# Side-chain replacements in an antibody Fv against a Streptomyces protein

The target is a nuclear transport factor 2 family protein from Streptomyces, possibly a single domain of it.

Target sequence: MGRNTETLQRFLALIESGAIEEALRLMDPEVVIHEAESLPYSGDFHGPEGFIRLAETVFGLATLSLSDVRLLEDGDTVISRSKAKFTARATGRVLETEVVELYTFRDARIIEIDAFYKDTHAVVEILRP

Starting antibody Fv: VH: EVQLQQSGAELVKPGASVKLSCTASGFTSTSIFIHWVKQRPEKGLEWIGRILLILDSTKYDPKFQDKATITADTSSNTAYLQLSSLTSEDTAVYYCAGYVGVWKAYWGQGTTLTVSS VL: DIQMTQSPASLSASVGETVTITCRASGNIKIFLAWYQQKQGKSPQLLVYNAFVLADGVPSRFSGSGSGTQYSLKINSLQPEDFGSYYCQHYNDDPYTFGGGTKLEIK

Antibody residues carry H: for the heavy chain or L: for the light chain, and residues without a prefix belong to the target. Numbering is sequential along each chain. All structures and binding effects here were computed, and none has been tested experimentally.

The site centered on the target's helical stretch from Pro48 to Leu61, which mixes hydrophobic side chains with the charged Glu49, Arg53 and Glu56. In the starting model, the heavy chain covered Pro48, Glu49, Ile52 and Phe59, and reached Glu21 and Leu24 on another helix. The light chain met Thr57, Gly60 and Leu61, the loop from Pro40 to Ser42, the strand residue Phe45 and the terminal Pro129.

## Trial 1: H:Phe33

When it came to replacing H:phenylalanine 33 with tryptophan, predicted binding got better. In CDR-H1, the phenylalanine had rested against Glu49 and Ile52. Tryptophan kept those contacts and added a hydrogen bond to Glu56, which its ring NH can donate and phenylalanine cannot.

H:Arg50 also gained a salt bridge with Glu49, and H:Trp103 met Glu56. These gains apparently outweighed the separation of H:Leu52 from Ile52 and of L:Phe32 from Tyr41 and Phe45. The replacement was carried forward.

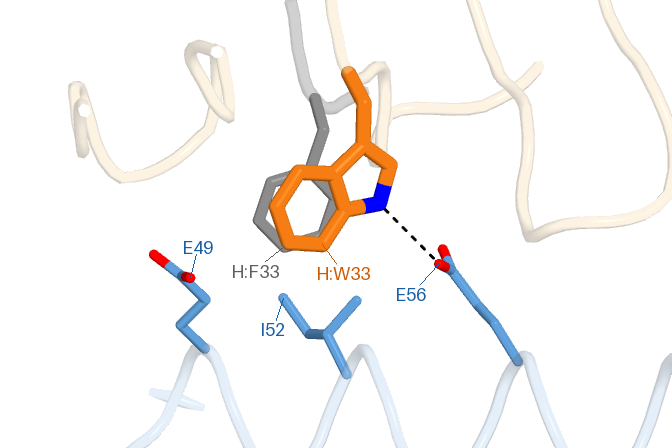
H:phenylalanine 33 to tryptophan beside Glu49, Ile52 and Glu56, with the old side chain gray, the new one orange and the target's residues blue. The close-ups each come from a single predicted structure, whose polar contacts are dashed; the text follows the consensus of the predictions, so the two can differ.

## Trial 2: L:Lys30

With L:lysine 30 to threonine introduced, the model showed much looser binding than for the best design so far. This CDR-L1 lysine had hydrogen-bonded to the backbone of Ser42, whereas threonine bonded to the backbone of Pro40. Lysine's long reach and charged tip may suit this loop better than a short hydroxyl side chain does. The lysine stayed.

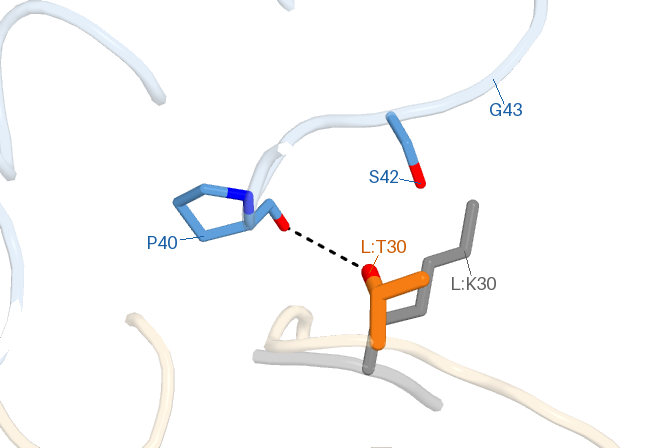
L:lysine 30 to threonine near Pro40, Ser42 and Gly43.

## Trial 3: L:Asn92

For predicted binding, L:asparagine 92 to aspartate was essentially inconsequential. Both residues hydrogen-bonded to Arg53 through their own backbone in CDR-L3. A negative charge near an arginine might look attractive, but no salt bridge appeared. The replacement was not adopted.

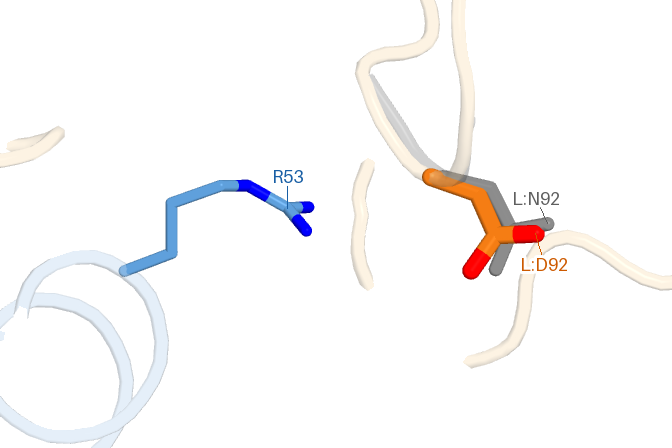
L:asparagine 92 to aspartate beside Arg53.

## Trial 4: H:Arg50 and L:Phe32

The computed result for H:arginine 50 to lysine together with L:phenylalanine 32 to threonine was far weaker binding. The CDR-H2 arginine had formed a salt bridge with Glu49, and the CDR-L1 phenylalanine had lain against Thr57. The new complex could not be modeled reliably, so its contacts are unknown. Losing either the arginine's broad charged group or the aromatic ring could have mattered, and both replacements were discarded.

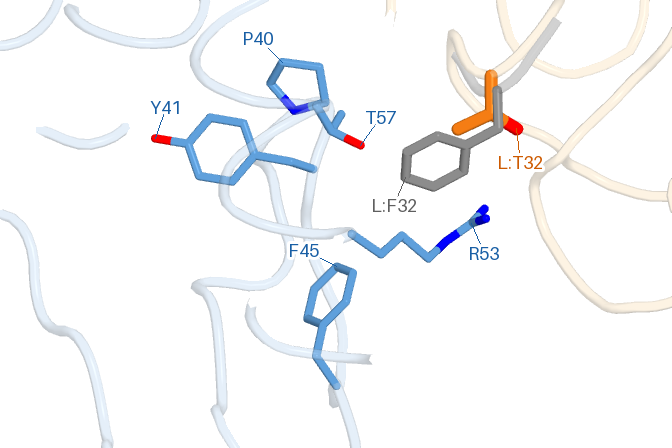
L:phenylalanine 32 to threonine with Pro40, Tyr41, Phe45, Arg53 and Thr57.

## Trial 5: H:Ser31

Changing H:serine 31 to isoleucine improved predicted binding. The small CDR-H1 serine had only grazed Ile20, Ile52 and Glu56. Isoleucine settled against Ile20 and Ile52, and L:Phe32 regained Phe45. The likely benefit was a larger nonpolar side chain covering a hydrophobic patch that serine had left mostly unused. This became the best design so far.

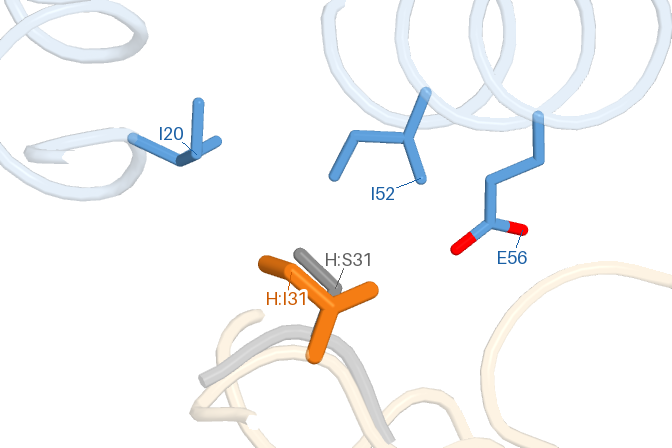
H:serine 31 to isoleucine near Ile20, Ile52 and Glu56.

## Trial 6: L:Ile31

As for L:isoleucine 31 to methionine, predicted binding stayed about where it was. Isoleucine in CDR-L1 had touched Pro40 and Leu61, while methionine kept only Pro40. L:Phe32 lost Phe45, and the hydrogen bonds from L:Tyr49 and L:Asn50 to the backbone of Gly60 and Thr57, respectively, disappeared. The contacts do not explain why these losses cost so little. Isoleucine was retained.

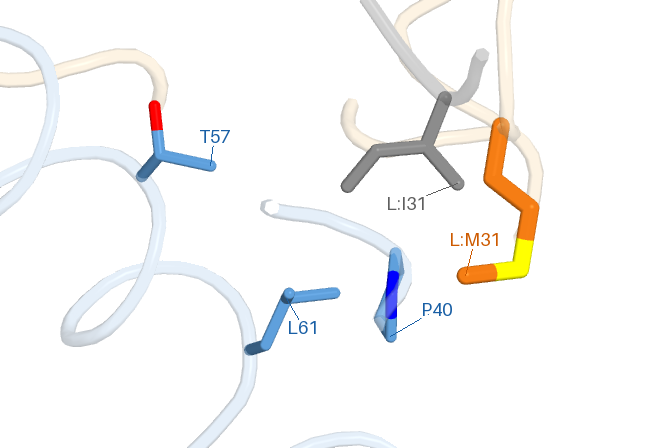
L:isoleucine 31 to methionine near Pro40, Thr57 and Leu61.

## Trial 7: H:Ser57 and L:Ile31

Introducing H:serine 57 to aspartate and L:isoleucine 31 to valine gave tighter modeled binding. In CDR-H2, aspartate gave up the serine's hydrogen bond to Glu49 and lay against that residue, bringing like charges together, which is normally unfavorable. Valine preserved the contacts with Pro40 and Leu61 and added a hydrogen bond between its backbone and that of Pro40. L:Phe52 also reached Ala90.

The smaller valine may have let the backbones approach each other, but neither replacement was tried alone, so neither can take the credit. Both were carried forward.

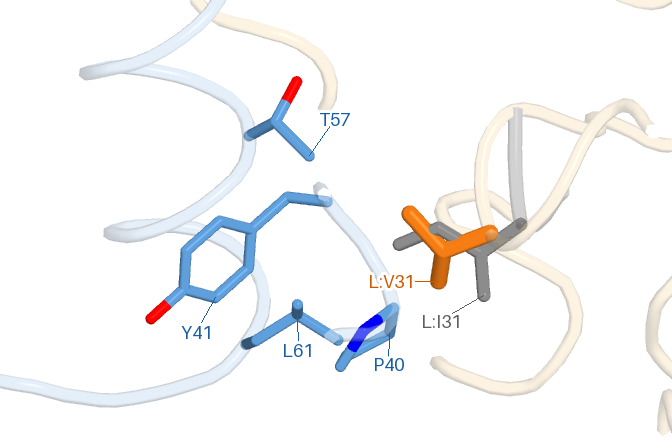
L:isoleucine 31 to valine with Pro40, Tyr41, Thr57 and Leu61.

## Trial 8: H:Ile54

For predicted binding, H:isoleucine 54 to threonine was harmful. Either residue touched Glu21 from CDR-H2, but with threonine present, H:Ile31 lost Ile20 and H:Leu55 lost Leu24. The larger, nonpolar isoleucine may have helped hold its neighbors against that helix, so a replacement can keep its own contact and still disturb others. It was not kept.

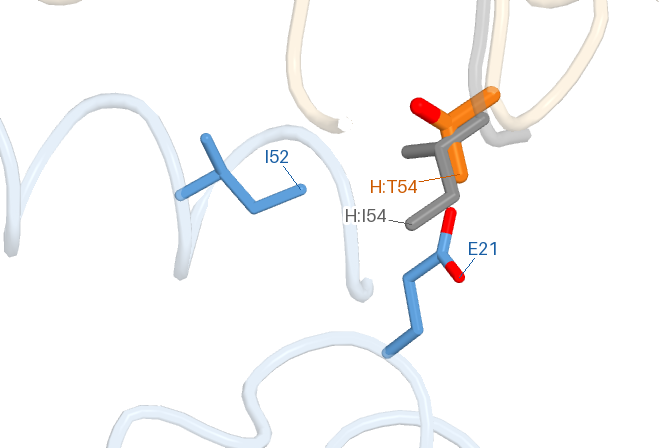
H:isoleucine 54 to threonine near Glu21 and Ile52.

## Trial 9: L:Phe52

The calculation for L:phenylalanine 52 to leucine gave weaker binding. The CDR-L2 ring had spanned Leu61, Ala90 and Pro129, whereas leucine reached only Pro129. L:Val31 lost Leu61 and its backbone bond to Pro40, and H:Leu55 lost Leu24. Hydrophobic character alone seemed insufficient here, probably because the patch needed the breadth of a ring. Phenylalanine remained.

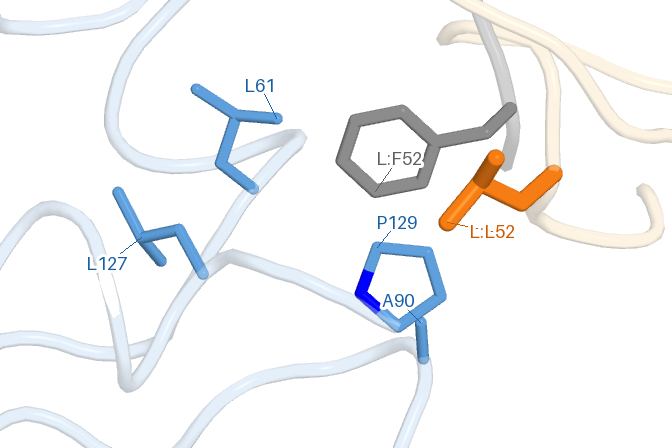
L:phenylalanine 52 to leucine among Leu61, Ala90, Leu127 and Pro129.

## Trial 10: L:Asn92

Replacing L:asparagine 92 with phenylalanine had little effect on predicted binding. The backbone hydrogen bond to Arg53 persisted, and L:Lys30 gained a hydrogen bond to Ser42. Amide, acidic and aromatic side chains had now fared alike here, which suggests that this position worked mainly through its backbone. The best design so far was unchanged.

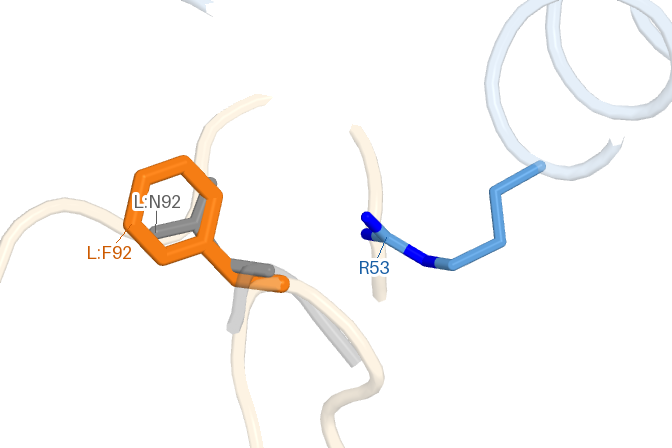
L:asparagine 92 to phenylalanine beside Arg53.

## Trial 11: L:Phe32 and L:Phe52

When it came to L:phenylalanine 32 to tyrosine plus L:phenylalanine 52 to leucine, predicted binding got much worse. L:Phe32 had contacted Tyr41, Phe45 and Thr57, but tyrosine held only Thr57. Leucine again kept Pro129 while losing Leu61 and Ala90. Elsewhere, H:Leu55 parted from Leu24, H:Asp57 from Glu49 and L:Lys30 from Ser42.

The leucine alone had done less damage to the same design, so the tyrosine probably added to the loss. Its hydroxyl may have fitted poorly beside the target's aromatic rings. Neither replacement was adopted.

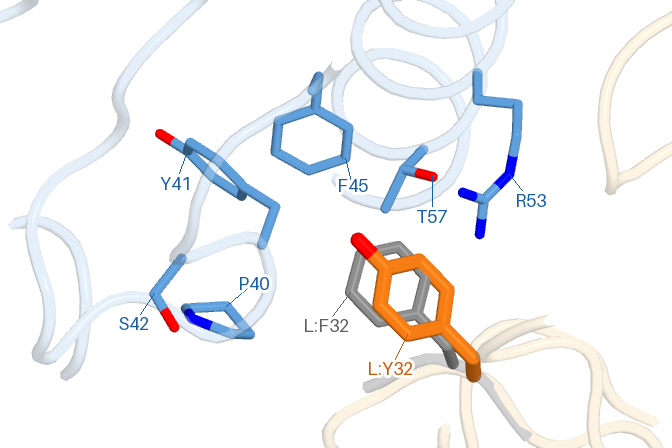
L:phenylalanine 32 to tyrosine with Pro40, Tyr41, Ser42, Phe45, Arg53 and Thr57.

## Trial 12: H:Gly101

With H:glycine 101 to threonine introduced, the model showed looser binding. Glycine in CDR-H3 had only brushed Glu56. Threonine pressed against it, but H:Trp33 no longer rested on Glu56, and H:Leu55 lost Leu24. The added side chain may have crowded the tryptophan or restricted a loop shape that glycine allowed. The glycine stayed.

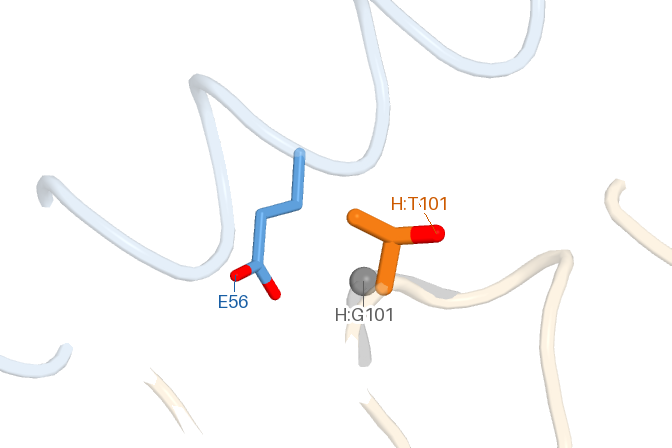
H:glycine 101 to threonine beside Glu56.

## Trial 13: H:Thr58

For predicted binding, H:threonine 58 to isoleucine was beneficial. Neither residue made a lasting contact with the target from this CDR-H2 position, and L:Tyr91 lost a backbone hydrogen bond to Arg53. The contacts therefore do not account for the gain, although an indirect effect on the loop is possible. This became the best design so far.

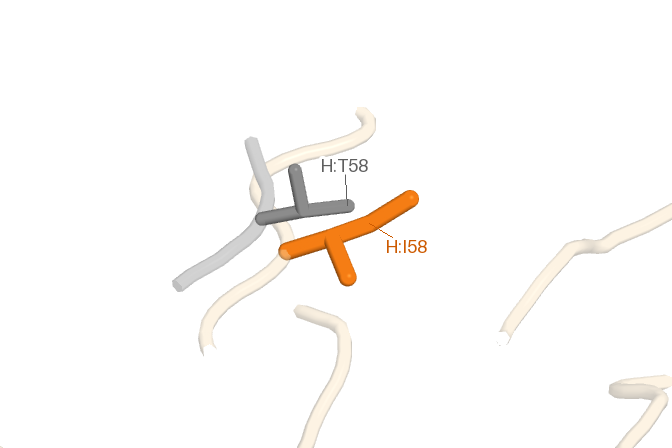
H:threonine 58 to isoleucine, with no target residue near enough to be drawn.

## Trial 14: H:Arg50 and L:Val53

The computed result for H:arginine 50 to lysine with L:valine 53 to asparagine was far weaker binding. Lysine preserved the salt bridge with Glu49, but lost the arginine's close packing against it and placed a positive charge near Arg53. In CDR-L2, asparagine skimmed Gly60 and Leu61 as valine had, and also Ala90.

L:Tyr49 lost its hydrogen bond to the Gly60 backbone, while H:Val102 gained Thr57 and L:Tyr91 recovered its bond to Arg53. Poorer packing and charge repulsion are plausible causes, but the asparagine may have contributed. Both replacements were dropped.

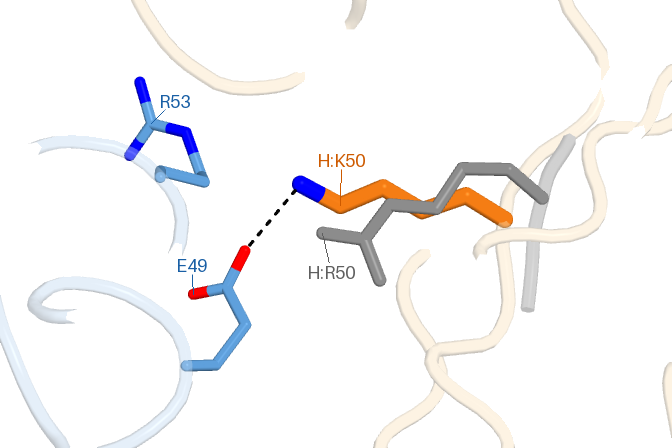
H:arginine 50 to lysine near Glu49 and Arg53.

## Trial 15: H:Ile31 and H:Trp33

Changing H:isoleucine 31 to valine and H:tryptophan 33 to phenylalanine greatly weakened predicted binding. Valine touched Glu21 in place of Ile20. Phenylalanine kept Glu49 and Ile52 and picked up Pro48, but lost Arg53 and the hydrogen bond to Glu56.

H:Leu52, H:Leu55 and H:Asp57 all parted from Glu49. New hydrogen bonds from H:Thr30 to Glu21, L:Tyr96 to Glu49 and the L:Tyr91 backbone to Arg53 did not compensate. The result agreed with the earlier preference for tryptophan, though the valine's share is unknown. Neither replacement was kept.

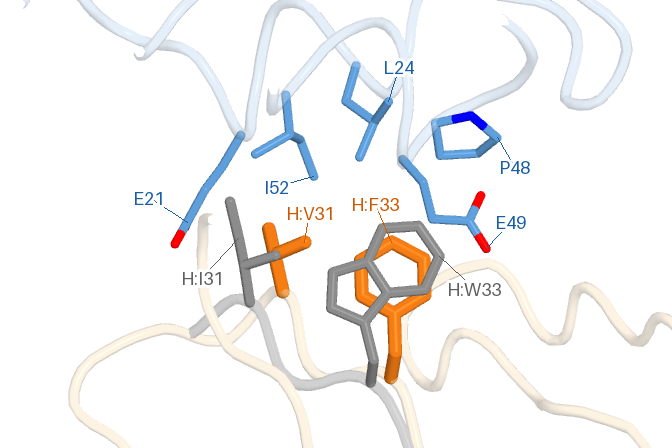
H:tryptophan 33 to phenylalanine and H:isoleucine 31 to valine near Glu21, Leu24, Pro48, Glu49 and Ile52, with the old binder laid onto the new pose.

## Trial 16: H:Arg50 and H:Ile54

As for H:arginine 50 to lysine combined with H:isoleucine 54 to threonine, predicted binding got much worse. The arginine had lain against Glu49 and formed a salt bridge with it, and the isoleucine had touched Glu21. No dependable binding arrangement emerged for the variant. Threonine alone had caused a more modest loss in an earlier design, which casts suspicion on the lysine without isolating it. Both were discarded.

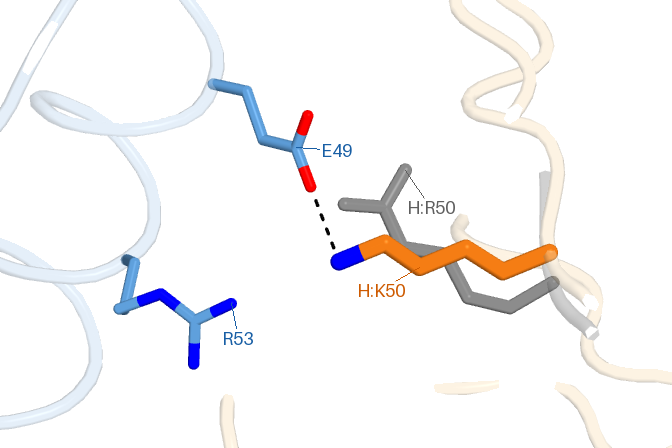
H:arginine 50 to lysine with Glu49 and Arg53.

## The final design

The best design overall came from trial 13. It carried H:Ile31, H:Trp33, H:Asp57, H:Ile58 and L:Val31 as its replacements. Its interface was modeled with confidence, and its predicted binding was far better than that of the starting Fv.

Final sequence: VH: EVQLQQSGAELVKPGASVKLSCTASGFTSTIIWIHWVKQRPEKGLEWIGRILLILDDIKYDPKFQDKATITADTSSNTAYLQLSSLTSEDTAVYYCAGYVGVWKAYWGQGTTLTVSS VL: DIQMTQSPASLSASVGETVTITCRASGNIKVFLAWYQQKQGKSPQLLVYNAFVLADGVPSRFSGSGSGTQYSLKINSLQPEDFGSYYCQHYNDDPYTFGGGTKLEIK

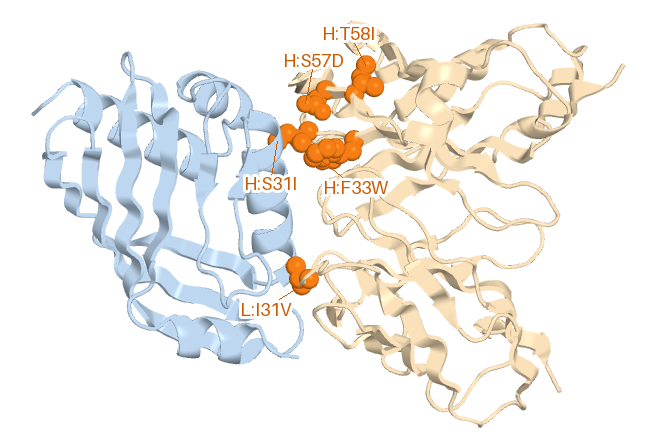
The whole final complex, with the target pale blue, the binder pale orange and the side chains that differ from the start as orange spheres.

## What this target wants from a binder

Along the central helix, the predictions favored a large ring that can donate a hydrogen bond: H:Trp33 covered Glu49, Ile52 and Arg53 while bonding to Glu56. Glycine was preferred to threonine at H:101, which also faced Glu56. H:Arg50 paired with Glu49, and every variant with lysine there fared much worse, though always alongside another replacement. Toward Ile20, Glu21 and Leu24, the models preferred isoleucine to small polar residues at H:31 and H:54.

On the light chain, the predictions favored phenylalanine at L:52 over Leu61 and Pro129, and probably at L:32 against Tyr41, Phase45 and Thr57. The target's loop was best served by lysine at L:30 reaching the Ser42 backbone, with a nonpolar side chain at L:31 against Pro40. L:92 tolerated varied side chains. H:Ile58 helped for reasons the contacts did not reveal, and H:Asp57 and L:Val31 were supported only as a pair.

The predictions argued against shortening L:Lys30, shrinking the rings at H:33 and L:52, making H:54 or probably L:32 more polar, and adding bulk at H:101.